The binder covers a surface formed by neighboring helices and an N-terminal strand on its target, a type II toxin-antitoxin system RelE/ParE family toxin from Weeksellaceae. The patch mixes hydrophobic side chains with polar and charged ones.

Target sequence: MRVVFTKIAEISYGEILQFLSEVWTQREMNVFIDDVESIVTQLMEGKYRMFQKSQAGTRSALIGKKHVRMFFRKENENQINVILFFDMRQNPEKIIDLL

The binder is a nanobody, numbered sequentially rather than by an antibody scheme, and all three of its binding loops (CDR1 to CDR3) reach the toxin.

Starting sequence: EVQLVESGGGVVQPGGSLRLSCAASGFTLRYYPMAWYRQAAGIERELIASISANGATNYVDSVKGRFTISRDNSENTMYLQMNSLRAEDTGLYYCARLDPGSSGNNYWGQGTLVTVSS

Co-folded model of the target and the binder:
Amino acid sequence: MRVVFTKIAEISYGEILQFLSEVWTQREMNVFIDDVESIVTQLMEGKYRMFQKSQAGTRSALIGKKHVRMFFRKENENQINVILFFDMRQNPEKIIDLL
Amino acid sequence: EVQLVESGGGVVQPGGSLRLSCAASGFTLRYYPMAWYRQAAGIERELIASISANGATNYVDSVKGRFTISRDNSENTMYLQMNSLRAEDTGLYYCARLDPGSSGNNYWGQGTLVTVSS
Repeated sequence: MRVVFTKIAEISYGEILQFLSEVWTQREMNVFIDDVESIVTQLMEGKYRMFQKSQAGTRSALIGKKHVRMFFRKENENQINVILFFDMRQNPEKIIDLL
Repeated sequence: EVQLVESGGGVVQPGGSLRLSCAASGFTLRYYPMAWYRQAAGIERELIASISANGATNYVDSVKGRFTISRDNSENTMYLQMNSLRAEDTGLYYCARLDPGSSGNNYWGQGTLVTVSS
């Protein structure tokens, strides 16, 4: 299974990493990054249907049992796109506009 | 803008050492998986060493025990220490910020040339 980060996913991931690095410890950052890598590995293995259904035909996972959610969508039988990383403490109406 | 700039290549005799540097800008290197690739003449780029965001390293067999990948987060720089160099290590060395997905859409530097010859 190919897992492709969209441009929006790349940008939102970078912005969240920058923000969290200002307020979290190094250990918390390491756990966050490990969890993202774990989710991507599961998606590459084709483990898609176990993730929570979300808006706009996406599925999502909460990263590190915290407040950031990773959104992804199966585009075809061979590809999943990672679409967005979103800090759920923000207004959730913004998610629809970004998906 | 994501940029990677390699330096430290040069001409060295067999058995010699070099230290390559990869200066990153436009992102925080610490949070991304990074790698060194090399390209010998007429051959596609090959992965030789990688470091995960959390510091786990991996090497291909041909460089294990001779090369060490590392990083300095305060300088936003990755390194490749190359010891016991051999003629077959000659090539253009690239650093890369690895795609966290599986598409292979890495960000690349321009490369630095390493020549191992008598």

Each design is compared with the reference, meaning the best design so far. All the structures and outcomes here are computed predictions, and none has been checked in the lab.

## Design 1: Arg54

Arginine in place of Asn54 leaves the ranking about the same. In CDR2, the asparagine hydrogen-bonds to target Asp34 and the backbone of target Asn30. Arginine lies against both and forms a salt bridge with Asp34, apparently an even trade. The starting design stays the reference.

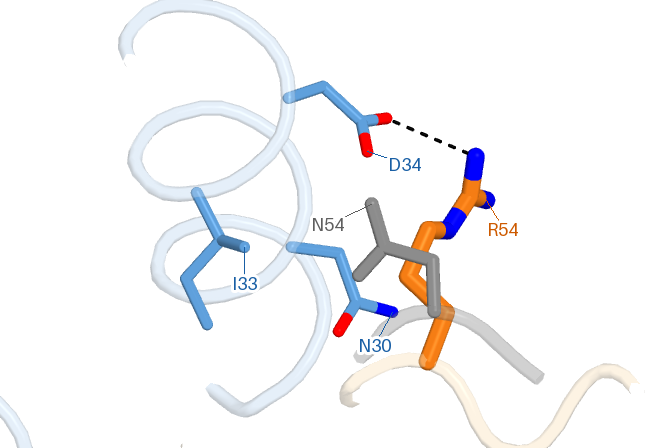
Arginine (orange) in place of Asn54 (gray), with target Asn30, Ile33 and Asp34 in blue. Throughout, dashed lines are the polar contacts of just the one model drawn; only those that persist from model to model count as bonds in the text.

## Design 2: Lys53

Lysine in place of Ala53 scores far below the reference. This CDR2 alanine rests on target Ile33, whereas the lysine design has no reliable binding pose. A long, charged side chain probably fits poorly where a methyl group meets a hydrophobic surface.

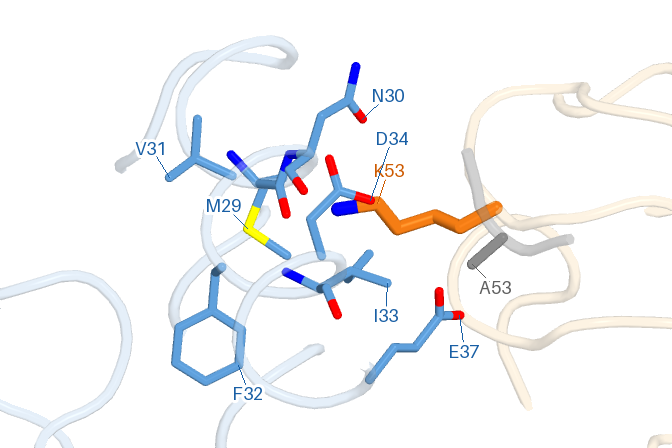
Lysine in place of Ala53, overlaid on the reference pose near target Ile33, Asp34 and Glu37.

## Design 3: Asp107

With aspartate in place of Tyr107, predicted binding is essentially unchanged. The CDR3 tyrosine hydrogen-bonds to target Glu10, while aspartate makes no lasting contact, so that bond seems to contribute little. The reference keeps tyrosine.

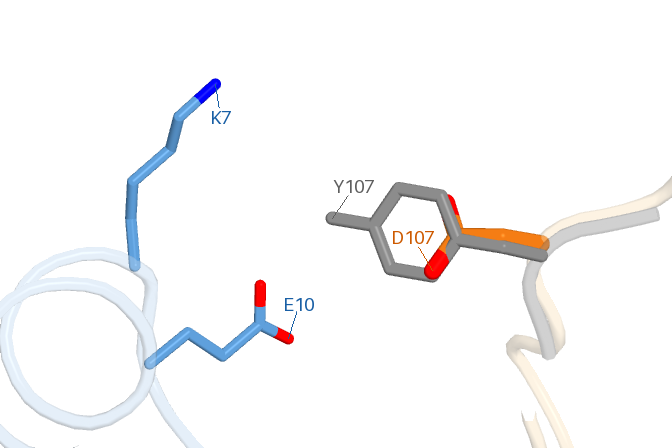
Aspartate in place of Tyr107, beside target Lys7 and Glu10.

## Design 4: Arg31

Arginine in place of Tyr31 is computed to be highly unfavorable. From CDR1, the tyrosine lies across target Leu17, Ser21, Met29 and Ile33. With arginine, the binder's placement becomes uncertain, plausibly because this largely nonpolar patch suits a ring better than a charge.

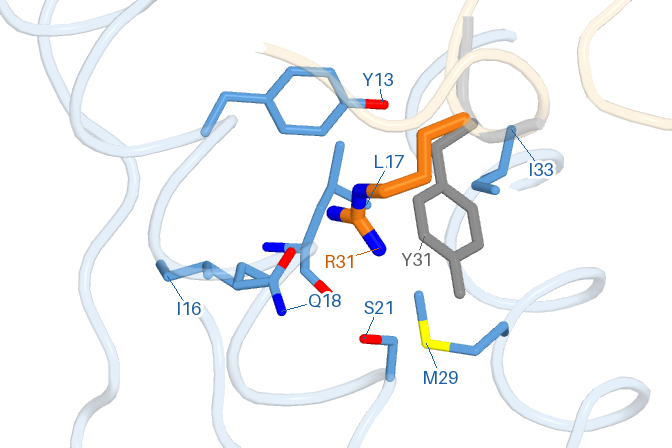
Arginine in place of Tyr31, overlaid on the reference pose among target Leu17, Ser21, Met29 and Ile33.

## Design 5: Tyr100

Tyrosine in place of Pro100 ranks much lower. The CDR3 proline sits against target Phe5, but the change leaves no dependable model of the complex. A large, rigid ring with a polar tip may be more than this space can accommodate.

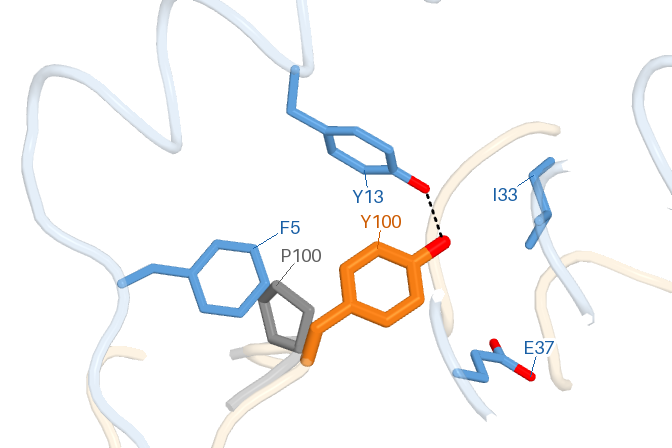
Tyrosine in place of Pro100, with target Phe5, Tyr13, Ile33 and Glu37.

## Design 6: Leu100

With leucine in place of Pro100, the nanobody is predicted to bind better. Leucine keeps the contact with target Phe5 and also reaches target Tyr13, suggesting that its branched, nonpolar side chain fills the space by these rings more fully.

Other contacts shift too. Binder Tyr31, for example, gains hydrogen bonds to target Tyr13 and Ser21 while giving up some packing. This design becomes the reference.

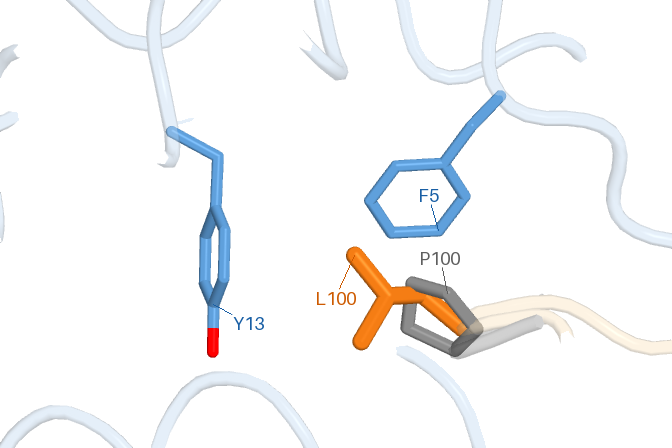
Leucine in place of Pro100, next to target Phe5 and Tyr13.

## Design 7: Arg54 alongside Leu100

Arginine in place of Asn54, now with Leu100 present, scores above the reference and is carried forward. It again exchanges asparagine's hydrogen bonds for a salt bridge with target Asp34. Meanwhile, binder Tyr31 returns to its original packing, Tyr32 regains a contact with target Leu17, and binder Arg30 loses its hydrogen bond to target Asn30.

Pairing opposite charges is a plausible benefit, but the same pair forms in design 1 without a gain. The contacts do not clearly explain the difference.

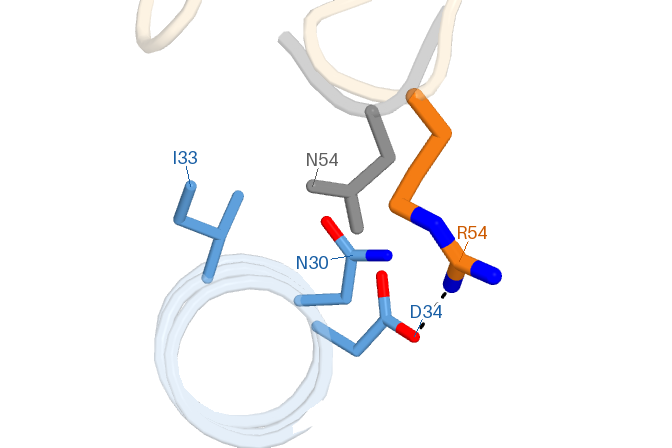
Arginine in place of Asn54, with target Asn30, Ile33 and Asp34.

## Design 8: Gly32

Glycine in place of Tyr32 makes predicted binding far weaker. The CDR1 tyrosine presses against target Tyr13 and Leu17, and without it no convincing pose emerges. Glycine removes the whole ring and may also loosen the loop.

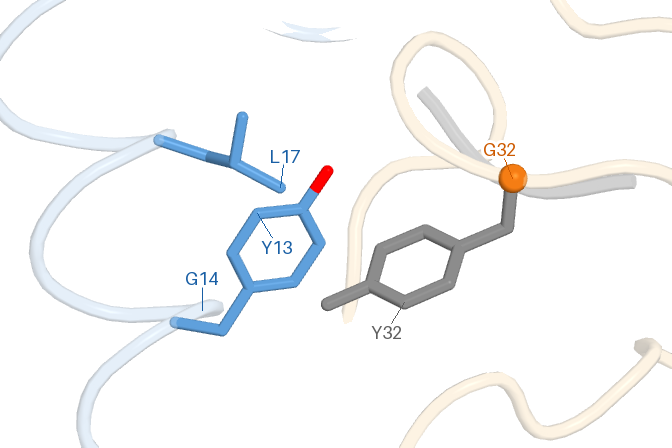
Glycine in place of Tyr32, overlaid on the reference pose by target Tyr13, Gly14 and Leu17.

## Design 9: Ile28

Isoleucine in place of Thr28 is computed to be favorable. Threonine at this CDR1 position has no consistent contact with the toxin, while isoleucine settles against target Gln18. Glutamine has nonpolar carbons below its polar tip, which may give the larger side chain a surface to rest on. Ile28 joins the reference.

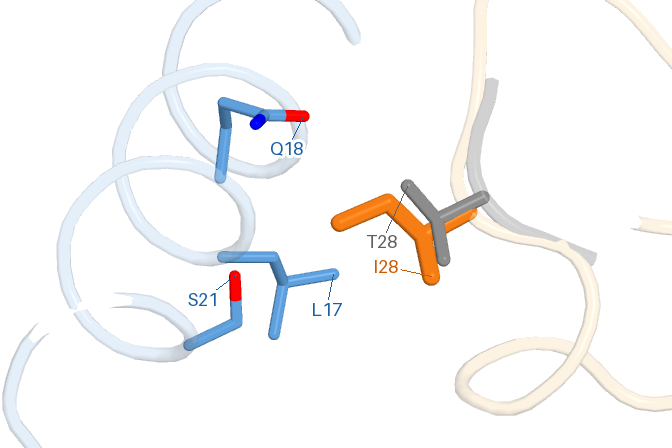
Isoleucine in place of Thr28, near target Leu17, Gln18 and Ser21.

## Design 10: His31

Histidine in place of Tyr31 ranks lower. The smaller ring still meets target Leu17, Met29 and Ile33 but no longer reaches Ser21. Binder Arg30 also loses the hydrogen bond it makes to target Gln26 in the reference. Histidine seems only a partial substitute for the larger, more hydrophobic tyrosine.

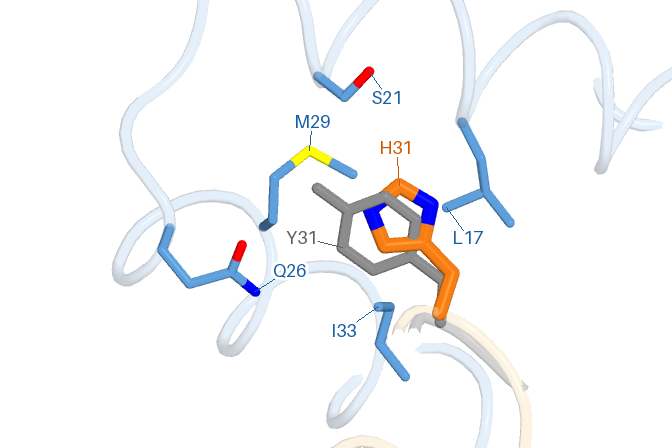
Histidine in place of Tyr31, with target Leu17, Ser21, Gln26, Met29 and Ile33.

## Design 11: Lys32

The design with lysine in place of Tyr32 is predicted to bind much worse. Tyrosine's packing against target Tyr13 and Leu17 gives way to a complex that cannot be modelled with confidence. Lysine has length, but its flexible, charged chain is probably a poor stand-in for a flat ring.

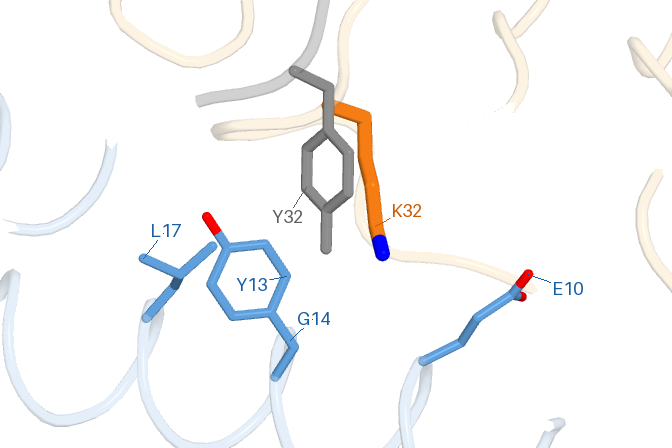
Lysine in place of Tyr32, with target Glu10, Tyr13, Gly14 and Leu17.

## Design 12: Arg107

Arginine in place of Tyr107 scores about level with the reference and is not kept. The tyrosine now hydrogen-bonds to target Lys7 and Glu10 and leans on the latter, whereas arginine only grazes Glu10. As with aspartate, giving up these contacts appears to cost little.

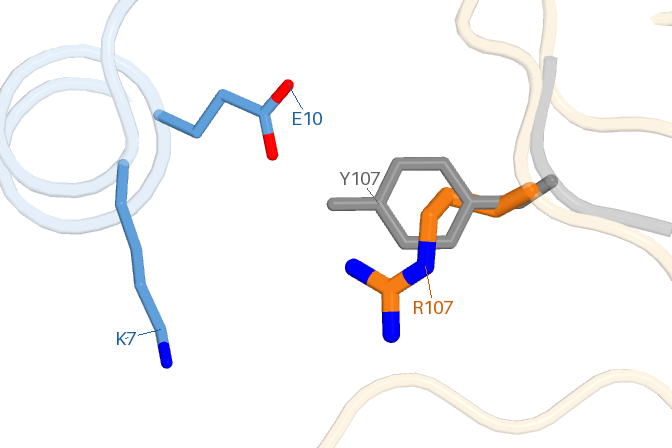
Arginine in place of Tyr107, beside target Lys7 and Glu10.

## Design 13: Pro100

Putting proline back in place of Leu100 is computed to be strongly unfavorable. The contact with target Phe5 survives, but the one with target Tyr13 disappears. Together with design 6, this suggests that reaching both rings matters, with or without binder Arg54 and Ile28.

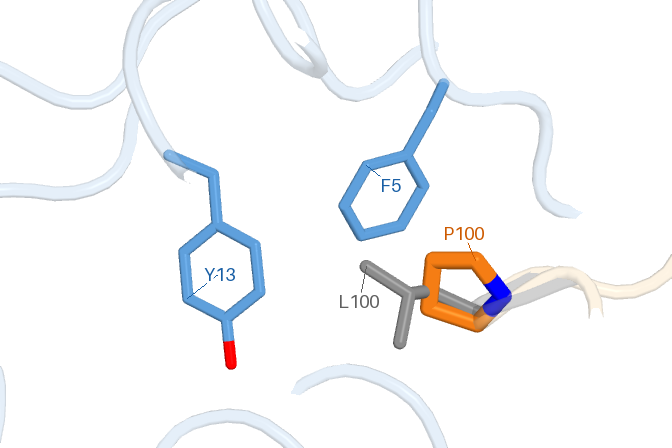
Proline in place of Leu100, next to target Phe5 and Tyr13.

## Design 14: Trp28

With tryptophan in place of Ile28, predicted binding is weaker. Despite its size, tryptophan only brushes target Gln18, where isoleucine sits snugly. Shape seems to count for more here than hydrophobic bulk.

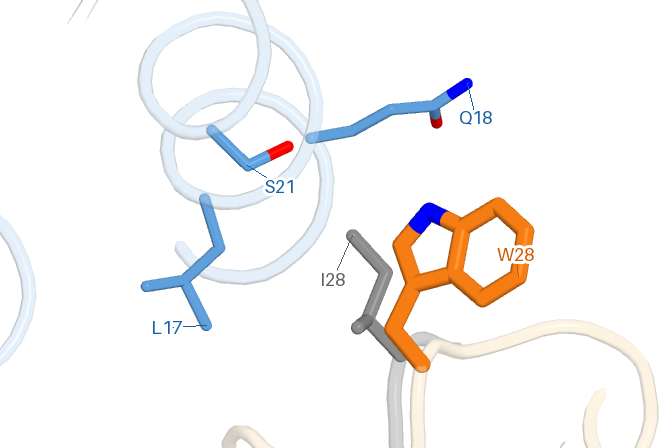
Tryptophan in place of Ile28, near target Leu17, Gln18 and Ser21.

## Design 15: Gln32

Glutamine in place of Tyr32 ranks far lower. It makes only glancing contact with target Tyr13 and Leu17, and a new hydrogen bond from binder Arg54 to target Asn30 does not compensate. Glycine, lysine and glutamine all fare badly here, pointing to the missing aromatic ring as the likely common cause.

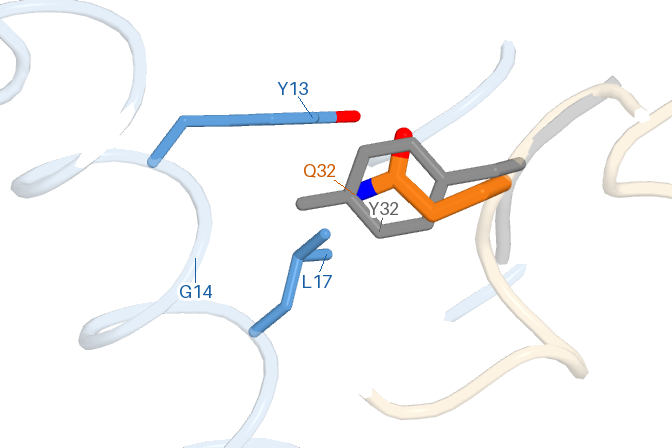
Glutamine in place of Tyr32, with target Tyr13, Gly14 and Leu17.

## Design 16: Leu101

Leucine in place of Gly101 scores far below the reference. The CDR3 glycine skims target Val3, Phe5, Val40 and Met44, and the leucine design has no well-defined pose. Those neighbors are hydrophobic, but there may be no room for a side chain, or the loop may need a backbone shape that glycine adopts more easily.

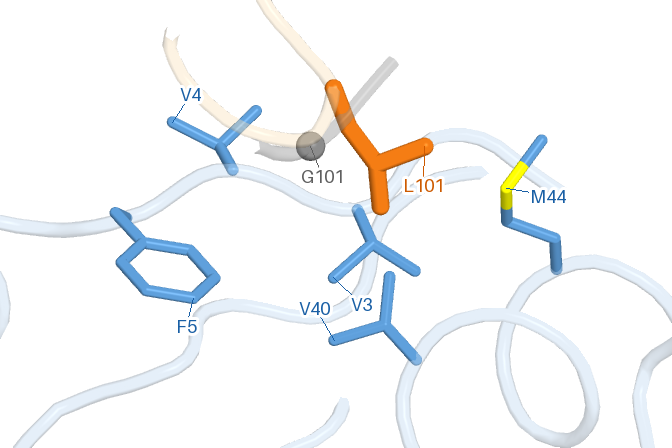
Leucine in place of Gly101, with target Val3, Phe5, Val40 and Met44.

## What this target wants from a binder

The best overall is design 9, with isoleucine in place of Thr28, arginine in place of Asn54 and leucine in place of Pro100. It ranks far higher than the starting design, and its interface is predicted with confidence.

Final sequence: EVQLVESGGGVVQPGGSLRLSCAASGFILRYYPMAWYRQAAGIERELIASISARGATNYVDSVKGRFTISRDNSENTMYLQMNSLRAEDTGLYYCARLDLGSSGNNYWGQGTLVTVSS

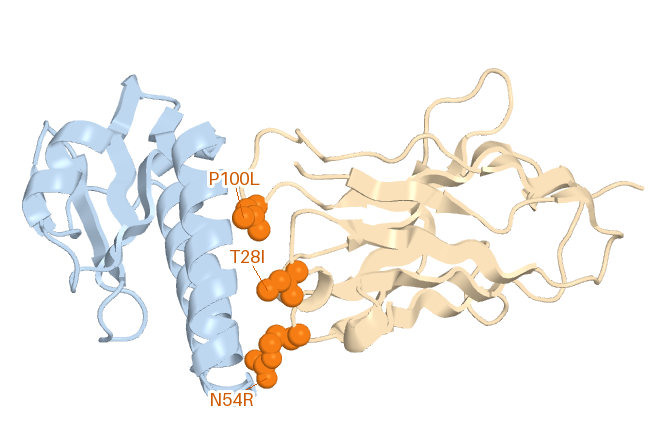
The whole final complex, with the target pale blue, the binder pale orange and the changed side chains Ile28, Arg54 and Leu100 as orange spheres.

The predictions favor a closely fitted aromatic and hydrophobic center. Binder Tyr31 covers target Leu17, Ser21, Met29 and Ile33, binder Tyr32 meets target Tyr13 and Leu17, and a leucine at binder position 100 spans target Phe5 and Tyr13. Binder Ser102 also hydrogen-bonds to the backbone of target Val3, though no design tests its importance.

Around that center, they favor a branched, nonpolar side chain at position 28 against target Gln18 and, once Leu100 is present, arginine at position 54 opposite target Asp34. Binder position 107 tolerates either charge.

In the binder, the predictions argue against putting a long, charged side chain at positions 31, 32 or 53, and against giving up either tyrosine in CDR1. They also disfavor oversized replacements, with isoleucine preferred to tryptophan at 28, leucine to tyrosine at 100, and glycine to leucine at 101.